# Designing a nanobody against a Mycolicibacterium DUF306 protein

The target is a DUF306 domain-containing protein from Mycolicibacterium, possibly a single domain of it: MVAAAAVFAGTATVLAGPVTADADLSGTYAVTWDLSQATALKNPEVKNERWTVTPCGAGCADVKPDKGIAGQMHLVDGRWEMTRTATLMNCNPGQPDQTTTTSIDAATLEGTQRTEVHCAGKSYEGPISLVKA

The starting binder is a nanobody: QVQLVESGGGLVQAGGSLRLSCAASGYTSSIDATGWFRQAPGKEREGVAAMFSETGIPLYADSVKGRFTISRDKGKNTVYLQMDSLKPEDTATYYCAAIKIIRGGSYFTHWGQGTQVTVSS

Predicted starting complex, target first:
Amino acid sequence: MVAAAAVFAGTATVLAGPVTADADLSGTYAVTWDLSQATALKNPEVKNERWTVTPCGAGCADVKPDKGIAGQMHLVDGRWEMTRTATLMNCNPGQPDQTTTTSIDAATLEGTQRTEVHCAGKSYEGPISLVKA
Amino acid sequence: QVQLVESGGGLVQAGGSLRLSCAASGYTSSIDATGWFRQAPGKEREGVAAMFSETGIPLYADSVKGRFTISRDKGKNTVYLQMDSLKPEDTATYYCAAIKIIRGGSYFTHWGQGTQVTVSS
């Protein structure tokens, strides 16, 4: 009767994970979304808002804007990415009414944000940047 | 708390026009969209028009496109629904709604008390 000692040497934790991710996106940010060149809009403009960003684990950030839809960013291949949807009227069954996709470089916090308004058949996009306040 | 006060409903002949108003007060900075919904007797409440706070882009139900126009004043505290070329099938109670959207869709809706619109043939 010999019990096989399955010793998990070095099993300290899987928690020795990505320490670098949590330094990148946390706190309050001034956000600039430059729609001044968005020809699909009647009144193209630069939008300014503030995001309160709270970590939700490695490579995860909860985003709460002062205006607009809350969402969750995930770090994918060096970019913070987020998709936000809204369904108010369900005017296009099987799809949300609106989808907004955000992708920013994790080092510079600059990138692109695009909104598709599925019910209206319109889309618009422009550069977005975050500056820690 | 968000408070919504509606006005402008009434009785109108087919082909006529009405303008509904919805004055909002309270903590409106946390609201993601404002809109108009309607409910006719025996039917489910349906969306008519909405406007996202972030962009001001309007949405319309297909049944009202080209006839109804949603807008808001410069201070963004009052939202309007201009209803033109009214039809008897537009008869309903019209509700203003302030909507806070959580991940995955609509979650938190503050409703007005409603205003009756009756379109006679």

All structures and outcomes here are computational predictions, and binding has not been measured. Residues are numbered sequentially along each chain, without an antibody numbering scheme.

## The site

The target presents nonpolar side chains on loops (Leu41, Ile69, Leu88 and Met89) and strands (Ala86 and Val117), alongside the polar Asp97, Gln98 and Tyr124. The binder's CDR2 loop reaches across much of this surface, while CDR1 meets target Leu88 and CDR3 runs from Leu88 to Ile69 and Gly71.

Each trial makes one mutation in the binder and is compared with the current lead, initially the starting nanobody.

## Lys100 to Arg

Lys100 to Arg, in CDR3, leaves predicted binding essentially unchanged. Neither side chain keeps a steady contact with the target, so exchanging one positive charge for another probably matters little. Binder Ile101 loses contact with target Leu88 at no evident cost. The mutation is not kept.

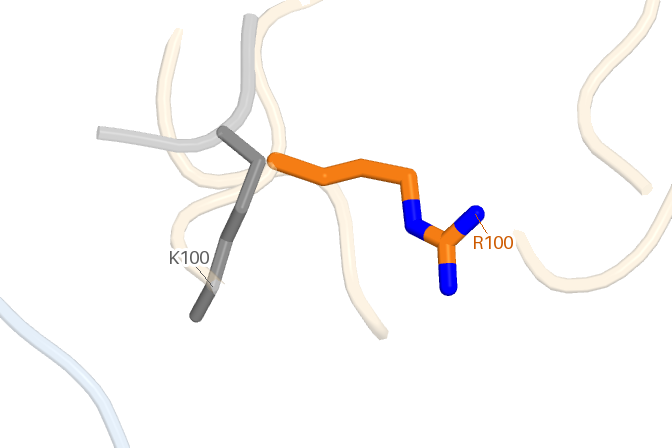
Lys100 to Arg, with the old binder laid onto the new pose, the old side chain gray and the new orange; target residues, blue in other close-ups, are too distant to appear. Here and below, any dashes link polar atoms that lie close in one sampled model; the text goes by what most predictions agree on, which may be fewer bonds.

## Leu59 to Gly

Changing Leu59 to Gly in CDR2 weakens the modelled interaction. Leucine rests against target Met89 and Asp97, whereas the glycine variant cannot be placed reliably on the target. Lost packing and a more flexible backbone are both plausible causes. Leu59 stays.

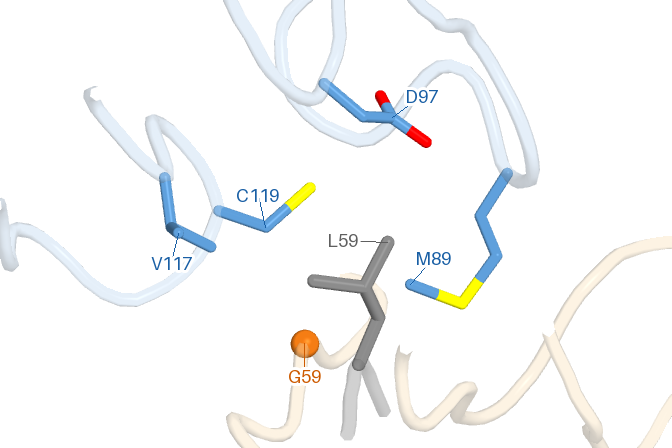
Leu59 to Gly, with target Met89, Asp97, Val117 and Cys119.

## Thr55 to Asp

With Thr55 to Asp, also in CDR2, predicted binding is greatly improved. Threonine simply lies against target Tyr124; aspartate keeps that contact and adds a hydrogen bond to the tyrosine. Its carboxylate is a good acceptor, which likely explains the gain, even as binder Ile101 leaves target Leu88. This variant becomes the current lead.

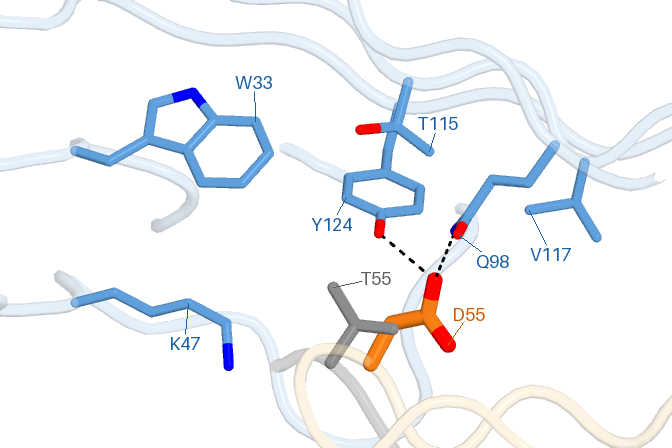
Thr55 to Asp, with target residues including Gln98, Val117 and Tyr124.

## Phe52 to Tyr

Phe52 to Tyr, in CDR2, reduces predicted binding. Phenylalanine sits against target Ala86, Leu88 and Gln98. Tyrosine retains these neighbours and hydrogen-bonds to Asp97 and the Leu88 backbone. Elsewhere, binder Ile57 gains contact with target Leu41, while binder Ala33 loses Leu88. The new bonds may not repay the cost of stripping water from a hydroxyl and fitting it in. Phe52 is retained.

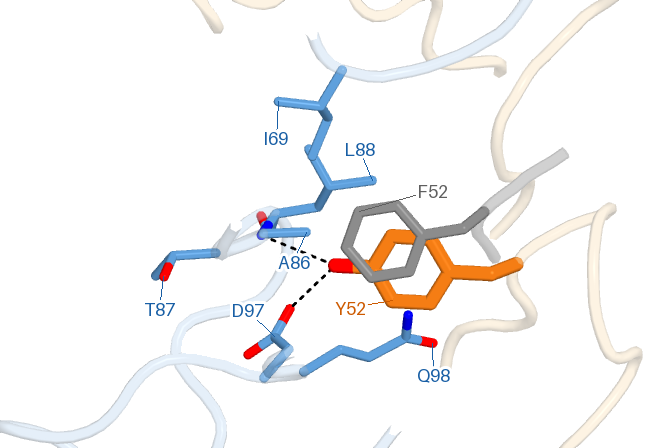
Phe52 to Tyr, with target residues including Ala86, Leu88, Asp97 and Gln98.

## Phe52 to Gly

The modelled interaction gets much weaker when Phe52 is changed to Gly. The ring that covered target Ala86, Leu88 and Gln98 is gone, and no dependable binding pose emerges. This suggests that the ring anchors the interface. The mutation is dropped.

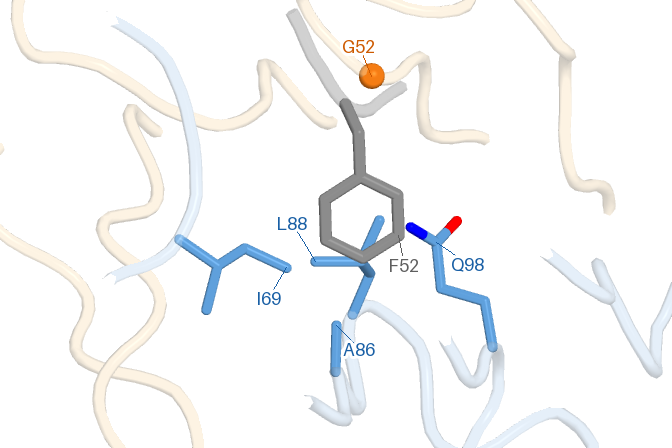
Phe52 to Gly, with target Ile69, Ala86, Leu88 and Gln98.

## Tyr107 to Arg

Tyr107 to Arg, in CDR3, improves predicted binding. Tyrosine lies against target Thr87 and Leu88 and hydrogen-bonds to the Thr87 backbone. Arginine gives up the packing but bonds to the backbone of both residues. Its flexible chain and donor-rich tip may suit this loop better than a rigid ring does. Arg107 joins Asp55 in the current lead.

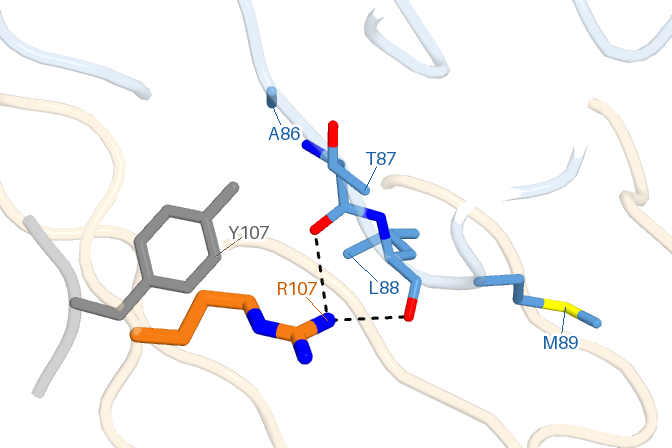
Tyr107 to Arg, with target Ala86, Thr87, Leu88 and Met89.

## Phe52 to Tyr, with Arg107 present

In this background, Phe52 to Tyr sharply reduces predicted binding. Tyrosine preserves the contacts with target Ala86, Leu88 and Gln98 and again hydrogen-bonds to Asp97, but binder Ala50 loses touch with Leu88. In both tyrosine trials a small binder residue parts from Leu88, hinting that the hydroxyl disturbs the surrounding fit. Phe52 stays.

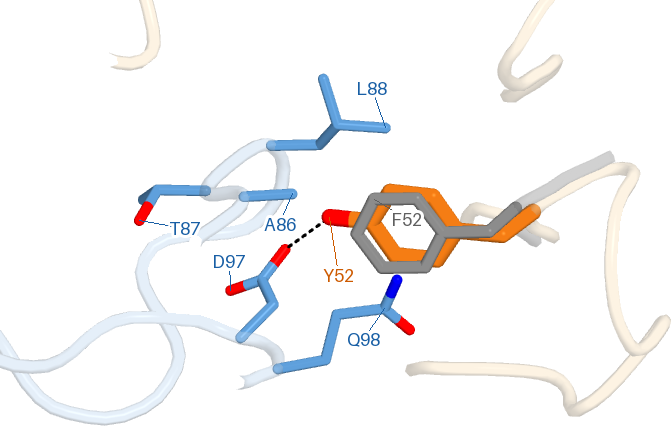
Phe52 to Tyr in the Arg107 background, with target residues including Ala86, Leu88, Asp97 and Gln98.

## Ile57 to Leu

Ile57 to Leu, in CDR2, makes the modelled interaction far weaker. Isoleucine contacts target Val117, Lys122 and Tyr124, and leucine trades Lys122 for Leu41. The two side chains are equal in size and similarly hydrophobic, so shape is the likely issue: isoleucine branches closer to the backbone. The current lead keeps Ile57.

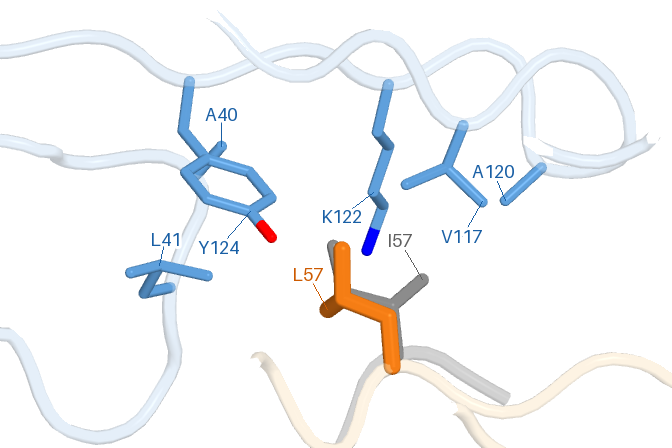
Ile57 to Leu, with target residues including Leu41, Val117, Lys122 and Tyr124.

## Leu59 to Val

Predicted binding is greatly reduced by Leu59 to Val. In the current lead, leucine touches target Asp97 and Cys119; the shorter valine keeps Cys119 but exchanges Asp97 for Met89. Together with the glycine result, this suggests that the position needs leucine's reach. Valine is not carried forward.

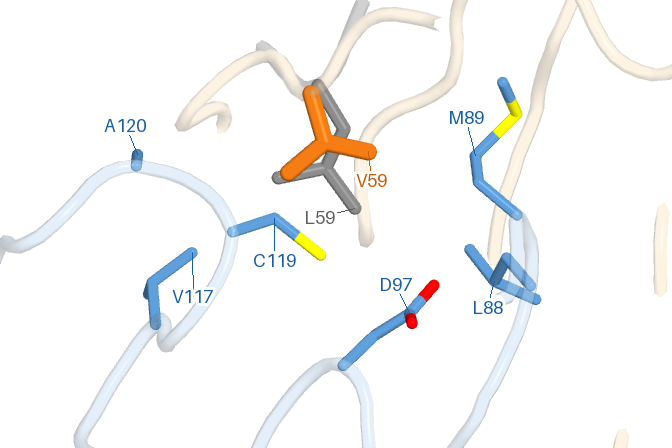
Leu59 to Val, with target residues including Met89, Asp97 and Cys119.

## Phe52 to Ile

Replacing Phe52 with Ile greatly weakens the modelled interaction. Isoleucine meets the same target residues, Ala86, Leu88 and Gln98, although binder Glu54 stops resting against target Lys47. These contacts hardly explain so large a loss; a flat ring may simply fill the space better. Phe52 remains.

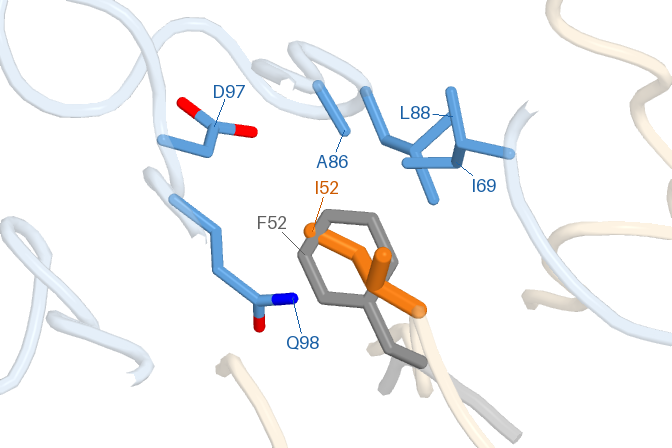
Phe52 to Ile, with target residues including Ala86, Leu88 and Gln98.

## Ile101 to Leu

Ile101 to Leu, in CDR3, makes no clear difference to predicted binding. Isoleucine touches target Ile69 and Ala86, and leucine only Ile69. This position seems less sensitive to branching than binder position 57. The current lead stands.

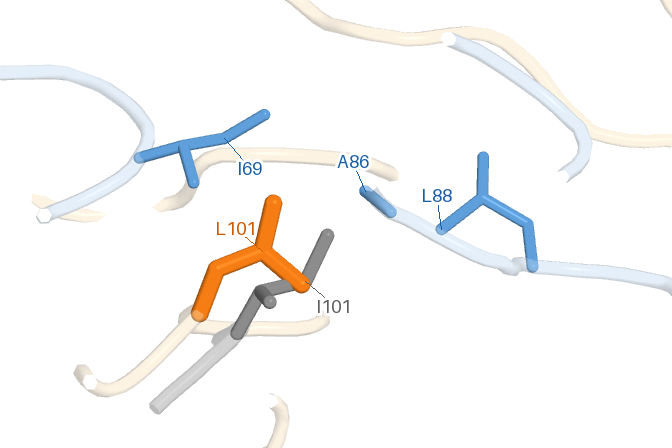
Ile101 to Leu, with target Ile69, Ala86 and Leu88.

## Asp55 to Asn

The modelled interaction gets stronger with Asp55 to Asn. Both side chains lie against target Tyr124 and hydrogen-bond to it and to Gln98. Next door, binder Glu54 gains a hydrogen bond to Tyr124 and loses its packing against target Lys47. The neutral amide may help by preserving aspartate's bonds while removing a negative charge beside Glu54. The current lead now carries Asn55 and Arg107.

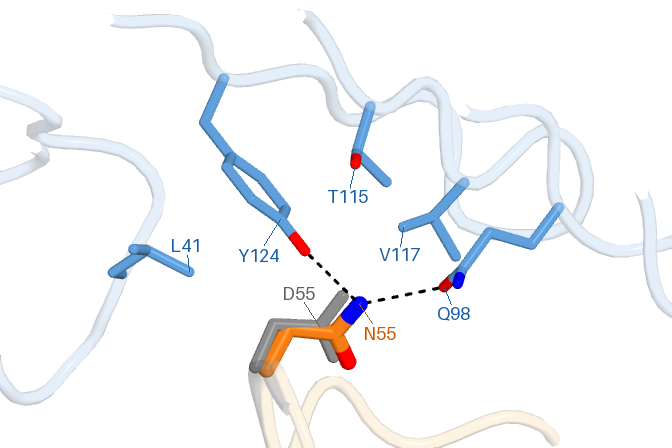
Asp55 to Asn, with target residues including Gln98, Val117 and Tyr124.

## Pro58 to Met

Pro58 to Met, in CDR2, strongly reduces predicted binding. Either residue only grazes target Ala120, yet contacts disappear elsewhere: binder Glu54 loses target Trp33 and its bond to Tyr124, and binder Arg103 loses target Gly71. Proline restricts the backbone, so it probably helps hold CDR2 in shape. Pro58 is kept.

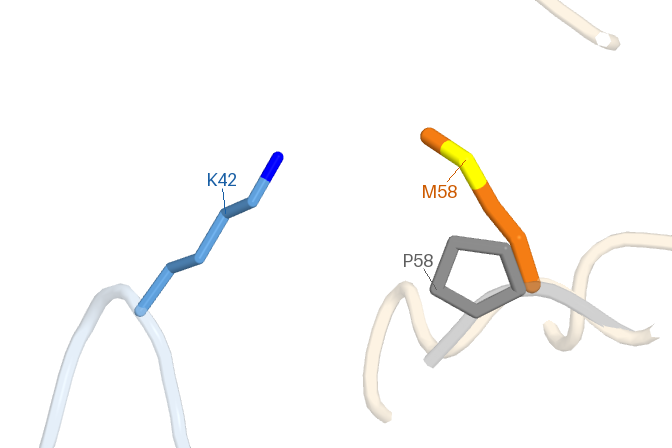
Pro58 to Met, with target Lys42.

## Arg107 to Leu

Predicted binding is about the same after Arg107 to Leu. A hydrogen bond to the target's Thr87 backbone gives way to nonpolar contact with Leu88. Meanwhile, binder Leu59 picks up target Cys91, and binder Arg103 loses target Gly71. Positive charge therefore seems dispensable here, and arginine's earlier gain may partly reflect removal of the tyrosine ring. Arg107 stays.

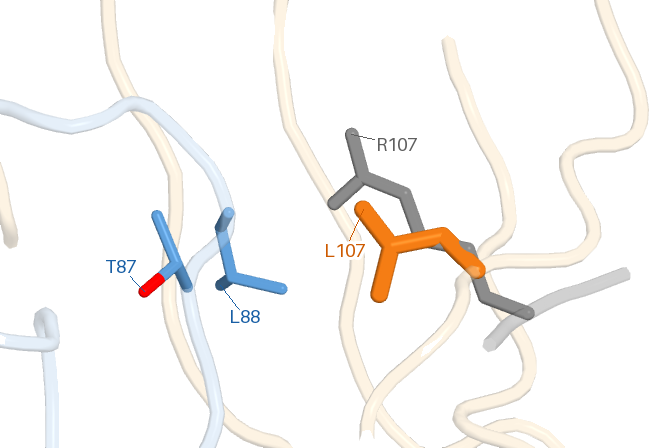
Arg107 to Leu, with target Thr87 and Leu88.

## Ala33 to Leu

Ala33 to Leu, in CDR1, leaves the modelled interaction much weaker. Both residues touch target Leu88, but with leucine, binder Ala50 loses Leu88 and binder Glu54 loses its bond to target Tyr124. Binder Arg103 gains contact with target Asp62. The extra bulk probably crowds Leu88 and shifts the binder. The mutation is discarded.

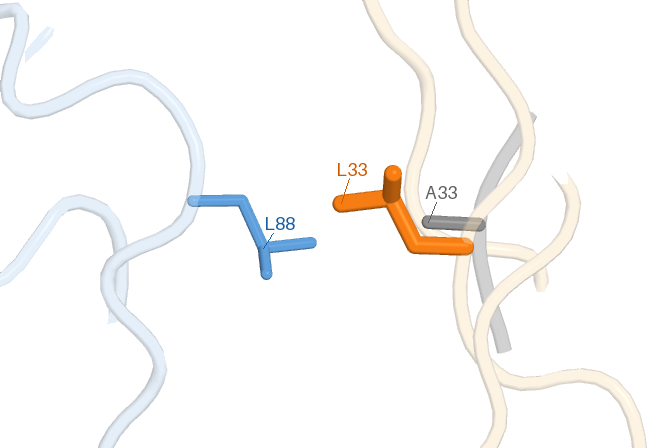
Ala33 to Leu, with target Leu88.

## The resulting design

The best design carries Thr55 to Asn, reached by way of Asp, and Tyr107 to Arg. Its predicted binding is greatly improved over the start, and its interface is modelled with confidence.

Its sequence is: QVQLVESGGGLVQAGGSLRLSCAASGYTSSIDATGWFRQAPGKEREGVAAMFSENGIPLYADSVKGRFTISRDKGKNTVYLQMDSLKPEDTATYYCAAIKIIRGGSRFTHWGQGTQVTVSS

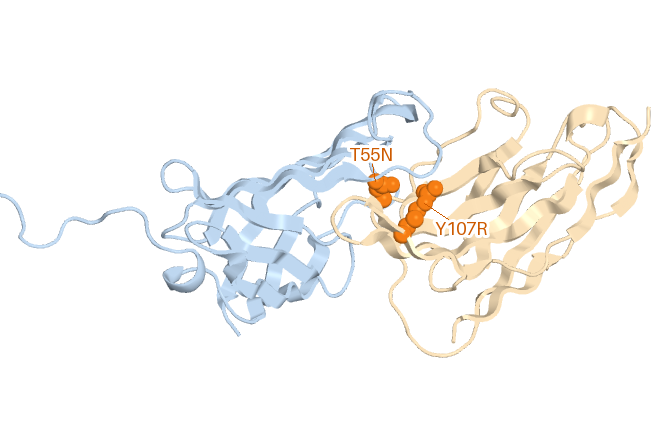
The final complex, with the target pale blue, the binder pale orange and the side chains that differ from the start as orange spheres.

## What this target wants

The predictions favor a close nonpolar fit around target Leu88, supplied by binder Ala33, Ala50, Phe52 and Ile99. Position 52 does best with a plain aromatic ring, and position 33 with a small side chain. Along CDR2, the models prefer isoleucine at 57 against target Val117, Lys122 and Tyr124, leucine at 59 reaching target Asp97, and proline between them, apparently to support the loop.

At binder position 55, they favor a short polar side chain that hydrogen-bonds to target Tyr124 and Gln98, with neutral asparagine the best tried. CDR3 appears more tolerant: arginine or leucine serves at 107, isoleucine or leucine at 101, and lysine or arginine at 100.

The changes predicted to be costly are adding a hydroxyl or removing the ring at 52, enlarging 33, moving the branch at 57, replacing the proline at 58 and shortening 59. In these models, an extra hydrogen bond is worth having only when the surrounding packing survives it.